Q: The target is a CBS domain-containing protein.

Target sequence: MKQRVPVSQIMSKELVTLTPTQSLYEAERLFKKHNIRHIPVVEGDKLIGIVSYSDLLRISFADMTDGEEEVTSVVYDMYTIPQIMAKTPLTVSADTSIKEVAEILADQSFHSIPVVDNGRLVGLVTTTDLIKYLLEQY

Starting minibinder: SAEEKARKFLRLLQRQARKHGVSERLVRRYFEHLRYFLEGQGFSRREIERYVEEFRRFLYRLARELGVKGTAYINQ

Folding the sequences together gives this model.
């Protein structure tokens, strides 16, 4: 019933992040390498935004170019991470319960949520983290 | 500079239009990309409309070269 477990107990602390000065090319590489859909953007440890793979698709000419690599490279050079990122991402605190996090993920069709402490990025909680936790209960 | 980036982006769109044409669907997409880019660079509304008008003139010229008819949609 009331075993309240904070998200900090299950969250990922080894994070894939971007800085505002990194290129969109690096962002795409990280999306593909880690098979992830969202990457937090940080200045130091301060969370300043989040980039999704769909943000890259939005600026892409893919629906007009059949995915030409040369065109993609030129487009990626024209934008910066701060220009395409969401600046007010949904976050939770480290003491938010796993139940509350699960409710958010279930309702919003998100796959991950940044965990912050006074604006500082301290972790990332994913649907995989929740599933692993559930499995440990059996 | 921001102006140099805007000129480069405009040339990119012009190349895409020459390659893929000026159908109504594509023209809407070209304008969407142009406005989104210029807004992201911090251009004023007046500056954005100057670039948009320059691109519109290009599209009309291109449409004429390609023999495309009924091009009122370029006037957006």
């Amino acid at each position: 019933m009331k075993q309240r477990v904070p998200v900090s107990q299950i969250m990922s602390k080894e994070l894939v992040t971007l800085t505002p000065t990194q290129s969109l090319y690096e962002a795409e590489r990280l999306f593909k390498k880690h098979n992830i859909r969202h990457i937090p953007v940080v200045e130091g440890d301060k969370l300043i935004g989040i980039v999704s793979y769909s943000d890259l698709l939005r600026i892409s000419f893919a629906d007009m170019t059949d995915g030409e690599e040369e065109v993609t490279s030129v487009v990626y050079d024209m934008y910066t991470i701060p220009q395409i990122m969401a600046k007010t991402p949904l976050t939770v605190s480290a003491d938010t319960s796993i139940k509350e996090v699960a409710e958010i993920l279930a309702d919003q069709s998100f796959h991950s949520i940044p965990v912050v402490d006074n604006g500082r990025l301290v972790g990332l909680v994913t649907t995989t983290d929740l599933i692993k936790y559930l499995l440990e209960q059996y | 500079s921001a102006e140099e980036k805007a000129r480069k982006f405009l040339r990119l769109l012009q190349r895409q239009a020459r390659k893929h044409g000026v159908s109504e669907r594509l023209v809407r997409r070209y304008f969407e990309h142009l406005r989104y880019f210029l807004e992201g660079q911090g251009f004023s509304r007046r500056e954005i409309e100057r670039y948009v008008e320059e691109f519109r003139r290009f599209l009309y010229r291109l449409a004429r070269e390609l023999g495309v008819k009924g091009t009122a949609y370029i006037n957006q």

A: All structures and binding effects here come from computation rather than measurement.

Q: What does the first trial, p.His33Leu in the binder's second helix, do?

A: It is predicted to leave binding about the same. Leucine rests against the target's Ile59 and Phe61, as histidine does, while binder Arg29 gains hydrogen bonds to the backbone of target Arg58 and Ser60. Either side chain seems able to cover this hydrophobic patch. The starting design remains the template for the next mutation.

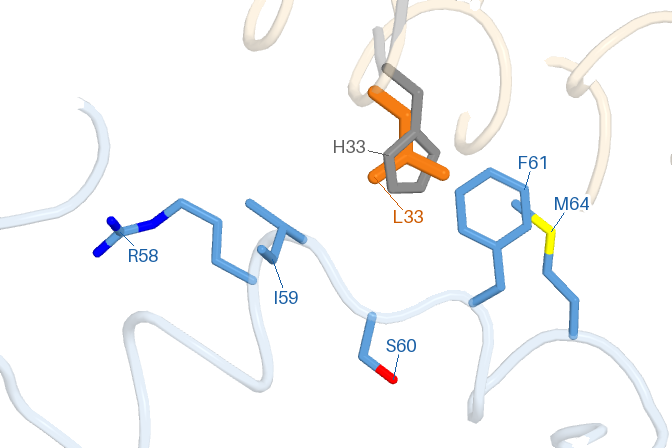
The p.His33Leu mutation near target Ile59 and Phe61, with the old side chain gray, the new one orange and target residues blue. Only one of the repeated predictions is pictured each time, with dashes for its possible hydrogen bonds; the text goes by what most predictions agree on, which may be fewer bonds.

Q: And p.Lys19Ile, in the first helix?

A: The modelled interface is no better or worse. Lysine forms a salt bridge with target Glu68, whereas isoleucine finds no lasting partner, and binder Gly40 loses its backbone hydrogen bond to target Gln83. The salt bridge appears dispensable, as exposed ones often are. The template keeps Lys19.

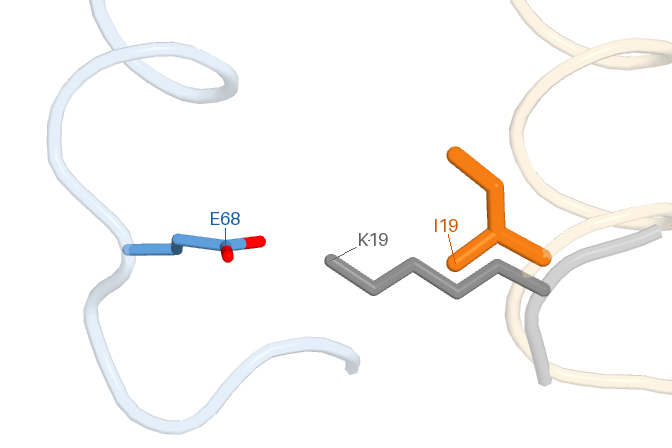
Binder mutation p.Lys19Ile beside target Glu68.

Q: What about p.Gln41Arg, in the second helix?

A: This is predicted to weaken binding. Glutamine only grazes the target's Met78 and Gln83, while arginine donates a hydrogen bond to the Met78 backbone. That gain does not explain the result, though the longer, charged side chain may be harder to accommodate. Gln41 stays.

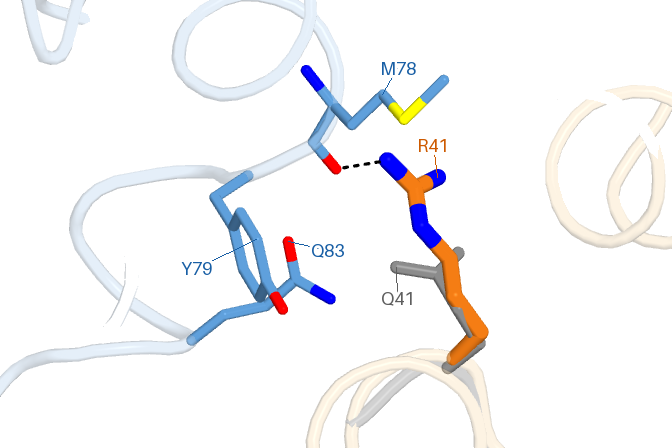
Binder mutation p.Gln41Arg with target Met78, Tyr79 and Gln83.

Q: How does p.Phe9Tyr fare in the first helix?

A: The modelled interface improves. Phenylalanine lies against target Phe61, Met78 and Tyr79, and tyrosine retains only the last two. The added hydroxyl might suit a partly exposed position, but it makes no evident hydrogen bond to the target, so the cause is unclear. Tyr9 enters the template.

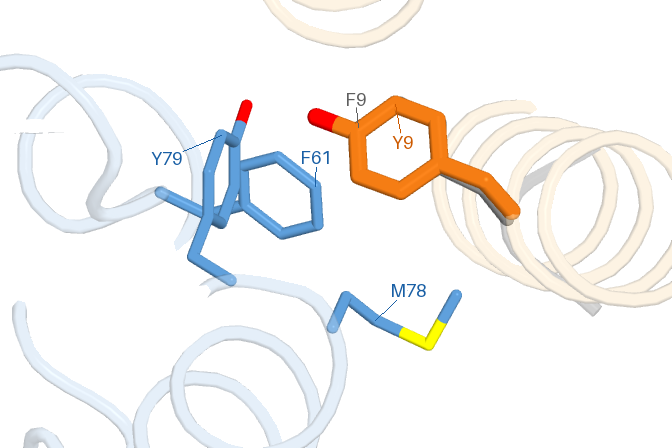
Binder mutation p.Phe9Tyr among target Phe61, Met78 and Tyr79.

Q: What happens with p.Tyr36Trp, in the second helix?

A: The modelled interface deteriorates sharply. Tyrosine hydrogen-bonds to target Arg58 and nestles against Arg58, Ile59 and Tyr79. Tryptophan gives up Arg58 and reaches Gln83 and Ile84 instead. Other contacts shift too: binder Gln16 leaves target Phe61 and binder Tyr30 leaves target Met64, although some new ones form. The larger ring, lacking the hydroxyl, probably changes how the binder sits. Tyr36 is retained.

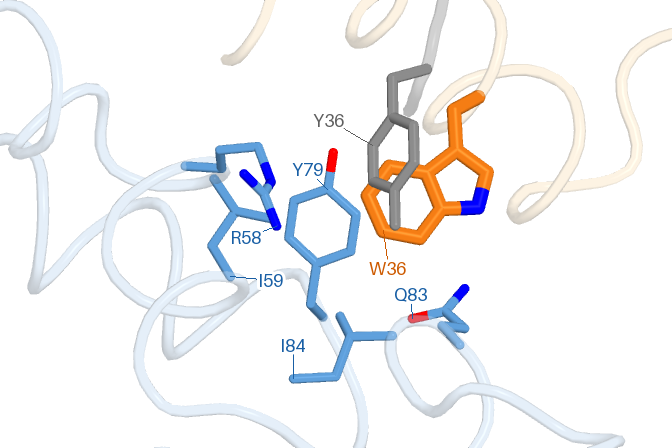
Binder mutation p.Tyr36Trp with target Arg58, Ile59, Tyr79, Gln83 and Ile84.

Q: And p.Leu12His, in the first helix?

A: It is predicted to weaken binding greatly. Leucine sits against the target's Phe61 and Val74. With histidine, the complex cannot be modelled reliably, so its contacts are unknown. A polar ring is plausibly a poor match for these greasy side chains. The template keeps Leu12.

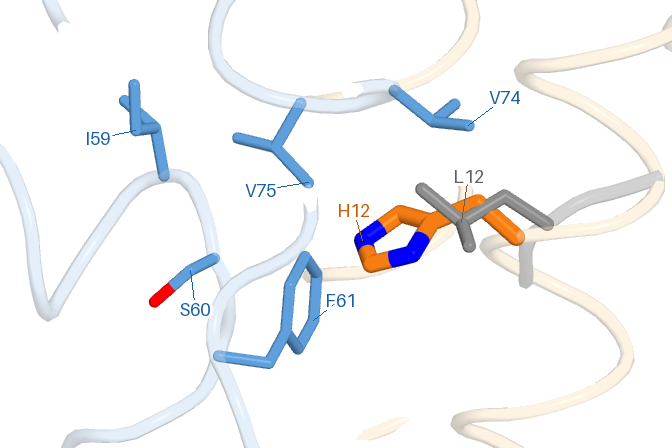
Binder mutation p.Leu12His near target Phe61, Val74 and Val75.

Q: What comes of p.His20Thr, further along that helix?

A: This mutation is predicted to strengthen binding. In the template, histidine leans on Thr65 in a target loop. The smaller threonine merely brushes Met64, and binder Gly40 loses its backbone hydrogen bond to target Gln83. These contacts offer no clear reason for the gain. Thr20 is carried forward.

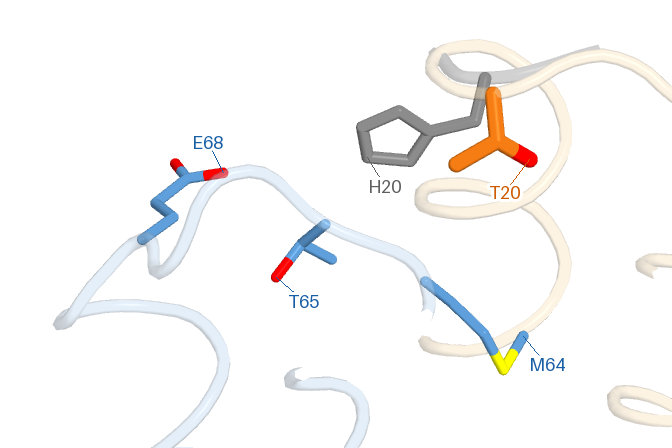
Binder mutation p.His20Thr near target Met64, Thr65 and Glu68.

Q: What does p.Gln41Leu do?

A: The modelled interface deteriorates severely. Glutamine's light contact with target Met78 and Gln83 dwindles to a light contact with Gln83 alone, and binder Leu12 parts from target Val75. These losses seem small for such an effect. Since arginine also does worse, the site may prefer a neutral polar side chain. Gln41 stays.

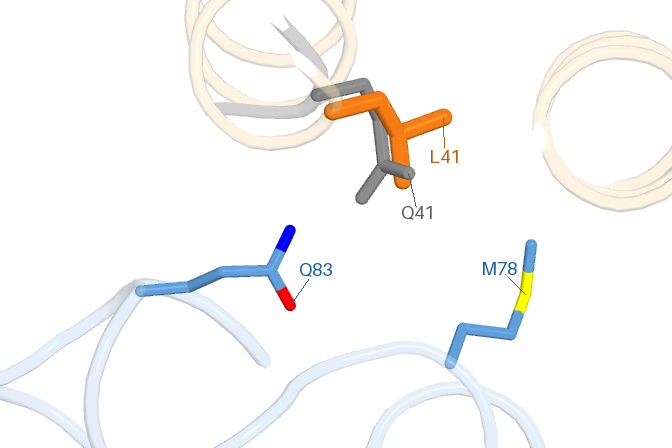
Binder mutation p.Gln41Leu beside target Met78 and Gln83.

Q: And p.Lys8Ala, in the first helix?

A: Predicted binding is essentially unchanged. Lysine's long side chain lies along target Met78, which alanine scarcely reaches, so that contact appears to contribute little. The template is unaltered.

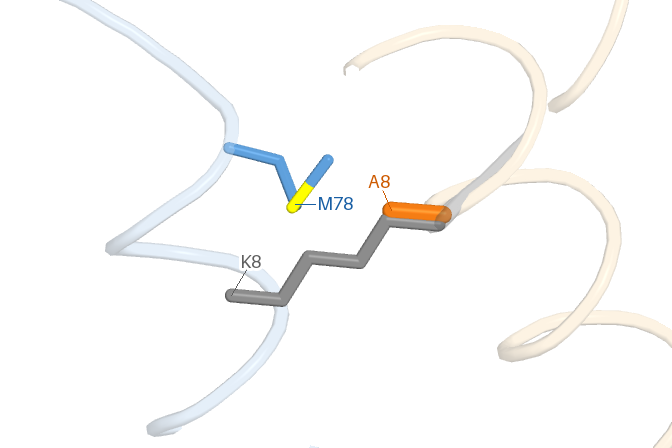
Binder mutation p.Lys8Ala beside target Met78.

Q: How about p.Gly40Ala, in the second helix?

A: The modelled interface improves. Glycine hardly meets target Gln83, whereas alanine settles against target Tyr79 and hydrogen-bonds to Gln83 through its own backbone. Binder Lys5 and Gln41 both gain hydrogen bonds to the target's Met78 backbone, and Lys5 also rests on that residue, though binder Leu12 loses target Val75. The methyl group may fill a small gap while steadying the helix. Ala40 joins the template.

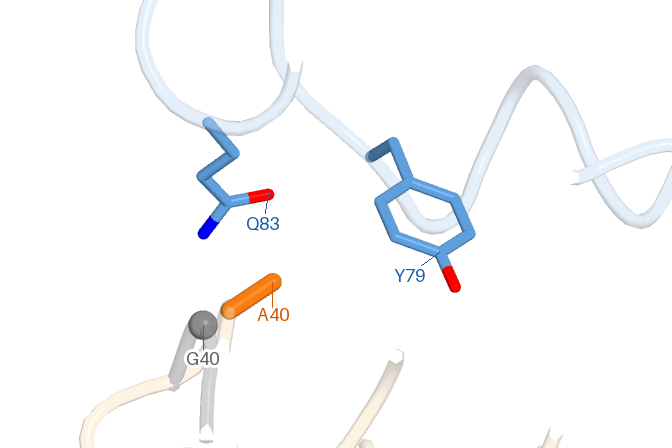
Binder mutation p.Gly40Ala with target Tyr79 and Gln83.

Q: What does the reversal p.Tyr9Phe do in this template?

A: It is predicted to weaken binding substantially. Tyrosine here contacts target Met78, and phenylalanine adds Phe61. However, three binder contacts vanish: the hydrogen bonds from Lys5 and Arg25 to the backbone of target Met78 and Asp63, respectively, and the packing of His33 on target Met64. Both trials at this position favor the hydroxyl, perhaps through an indirect effect on the fit. Tyr9 remains.

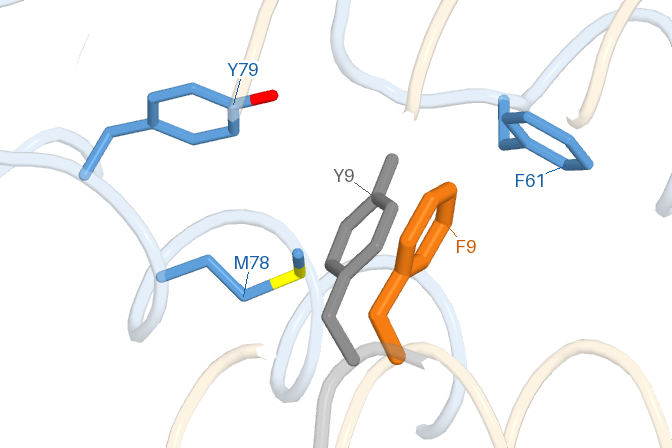
Binder mutation p.Tyr9Phe among target Phe61, Met78 and Tyr79.

Q: And the reversal p.Thr20His?

A: The modelled interface holds roughly steady. Threonine skims target Met64, and histidine skims both Met64 and Thr65. Binder Tyr9 gains contact with target Phe61, while binder Ala40 loses its bond to target Gln83. Threonine's earlier advantage does not show with Ala40 present, so it may depend on context. The template keeps Thr20.

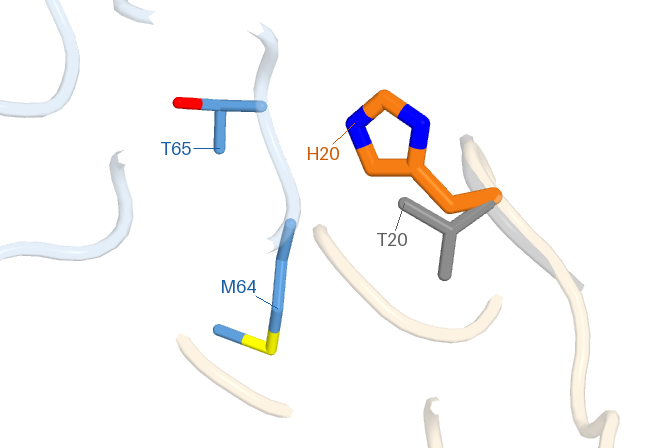
Binder mutation p.Thr20His near target Met64 and Thr65.

Q: How does p.Lys8Ala fare now that the template has Ala40?

A: Predicted binding again stays about level. Shortening the side chain removes most of its contact with target Met78, and binder Tyr9 picks up target Phe61. Lysine thus looks optional in both settings, though it stays in the template.

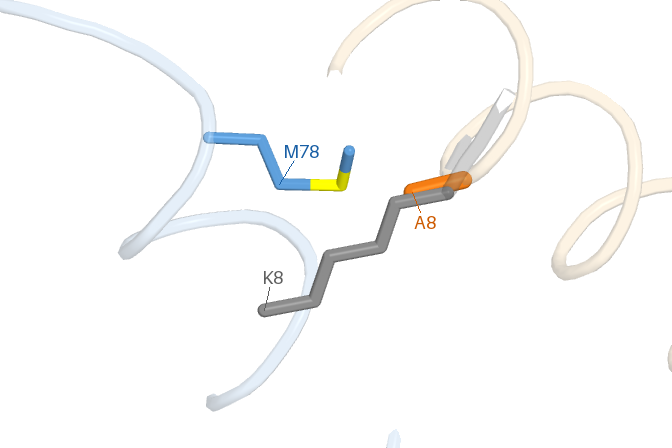
Binder mutation p.Lys8Ala next to target Met78.

Q: What about p.Tyr30Trp, in the second helix?

A: The modelled interface is comparable to the template's. Tryptophan keeps tyrosine's contact with target Met64 and extends to Phe61, which binder Tyr9 also reaches. Meanwhile, binder His33 loses its hydrogen bond to the target's Ser60 backbone. There seems to be room for a larger ring, with no net benefit. Tyr30 is kept.

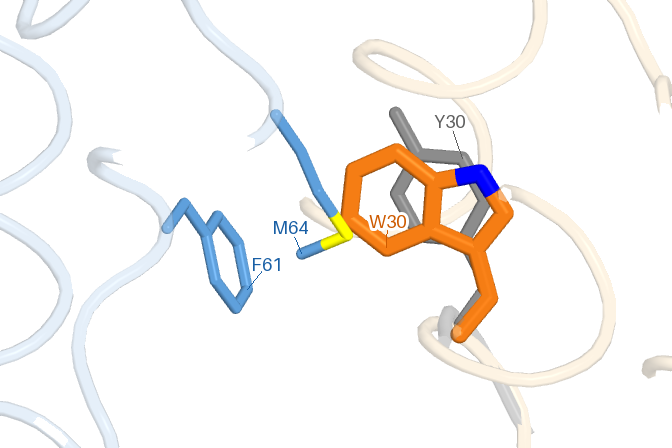
Binder mutation p.Tyr30Trp with target Phe61 and Met64.

Q: And p.Lys8Ile?

A: It makes little difference to predicted binding. Isoleucine lies against target Met78 as lysine does. Charged, small and branched hydrophobic side chains all perform similarly, suggesting a tolerant position. The template still has Lys8.

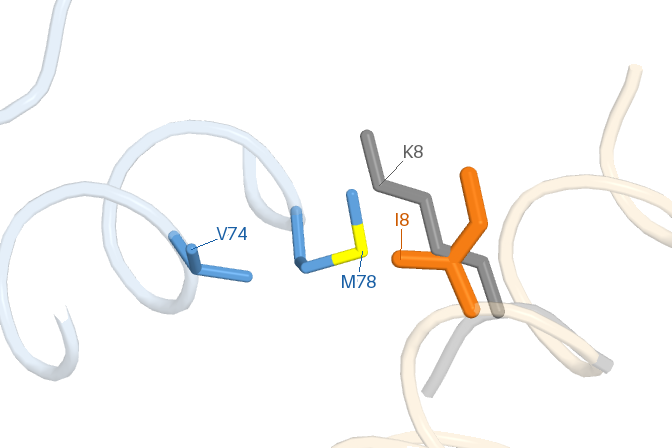
Binder mutation p.Lys8Ile near target Val74 and Met78.

Q: What does p.Ala40Val do?

A: The modelled interface neither improves nor deteriorates appreciably. Valine keeps the contact with target Tyr79 and presses against Gln83 in place of alanine's backbone hydrogen bond. Binder Arg25 also loses its bond to the target's Asp63 backbone. A methyl group appears to be enough here, and Ala40 stays.

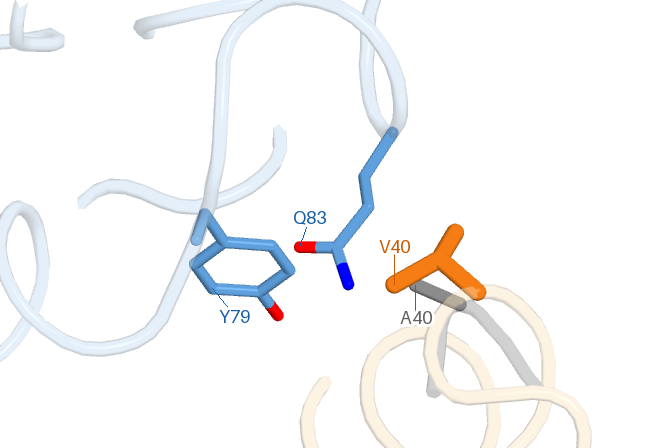
Binder mutation p.Ala40Val with target Tyr79 and Gln83.

Q: Which design is best overall?

A: The template carrying p.Phe9Tyr/p.His20Thr/p.Gly40Ala. It is predicted to bind far better than the starting design, and its interface is modelled with confidence.

Final sequence: SAEEKARKYLRLLQRQARKTGVSERLVRRYFEHLRYFLEAQGFSRREIERYVEEFRRFLYRLARELGVKGTAYINQ

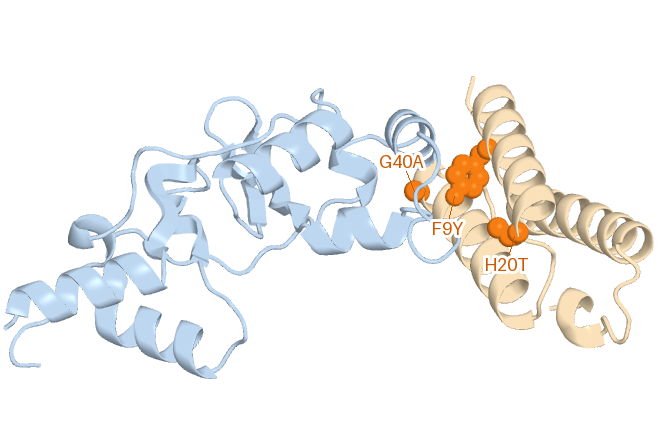
The whole final complex, with the target pale blue, the binder pale orange and side chains that differ from the start as orange spheres.

Q: What does this target want from a binder?

A: The predictions favor two helices covering the target's hydrophobic Ile59, Phe61, Met64, Val74, Met78 and Tyr79, with hydrogen bonds around them. On the binder, they favor leucine at 12 against target Phe61 and Val74, tyrosine at 9 against Met78, and tyrosine at 36, whose hydroxyl can reach Arg58. Position 40 suits alanine or valine against target Tyr79. Position 41 suits glutamine, which in the final model hydrogen-bonds to target Gln83 and the Met78 backbone.

Binder Leu13, Gln16, Leu26, Arg29 and Phe37 also line the interface, but their importance is untested. Positions 8, 19, 30 and 33 tolerate the substitutions tried, and threonine at 20 helps in only one of two comparisons.

The predictions argue against histidine at 12, tryptophan at 36, arginine or leucine at 41, phenylalanine at 9 and glycine at 40, even where such a residue offers an extra contact.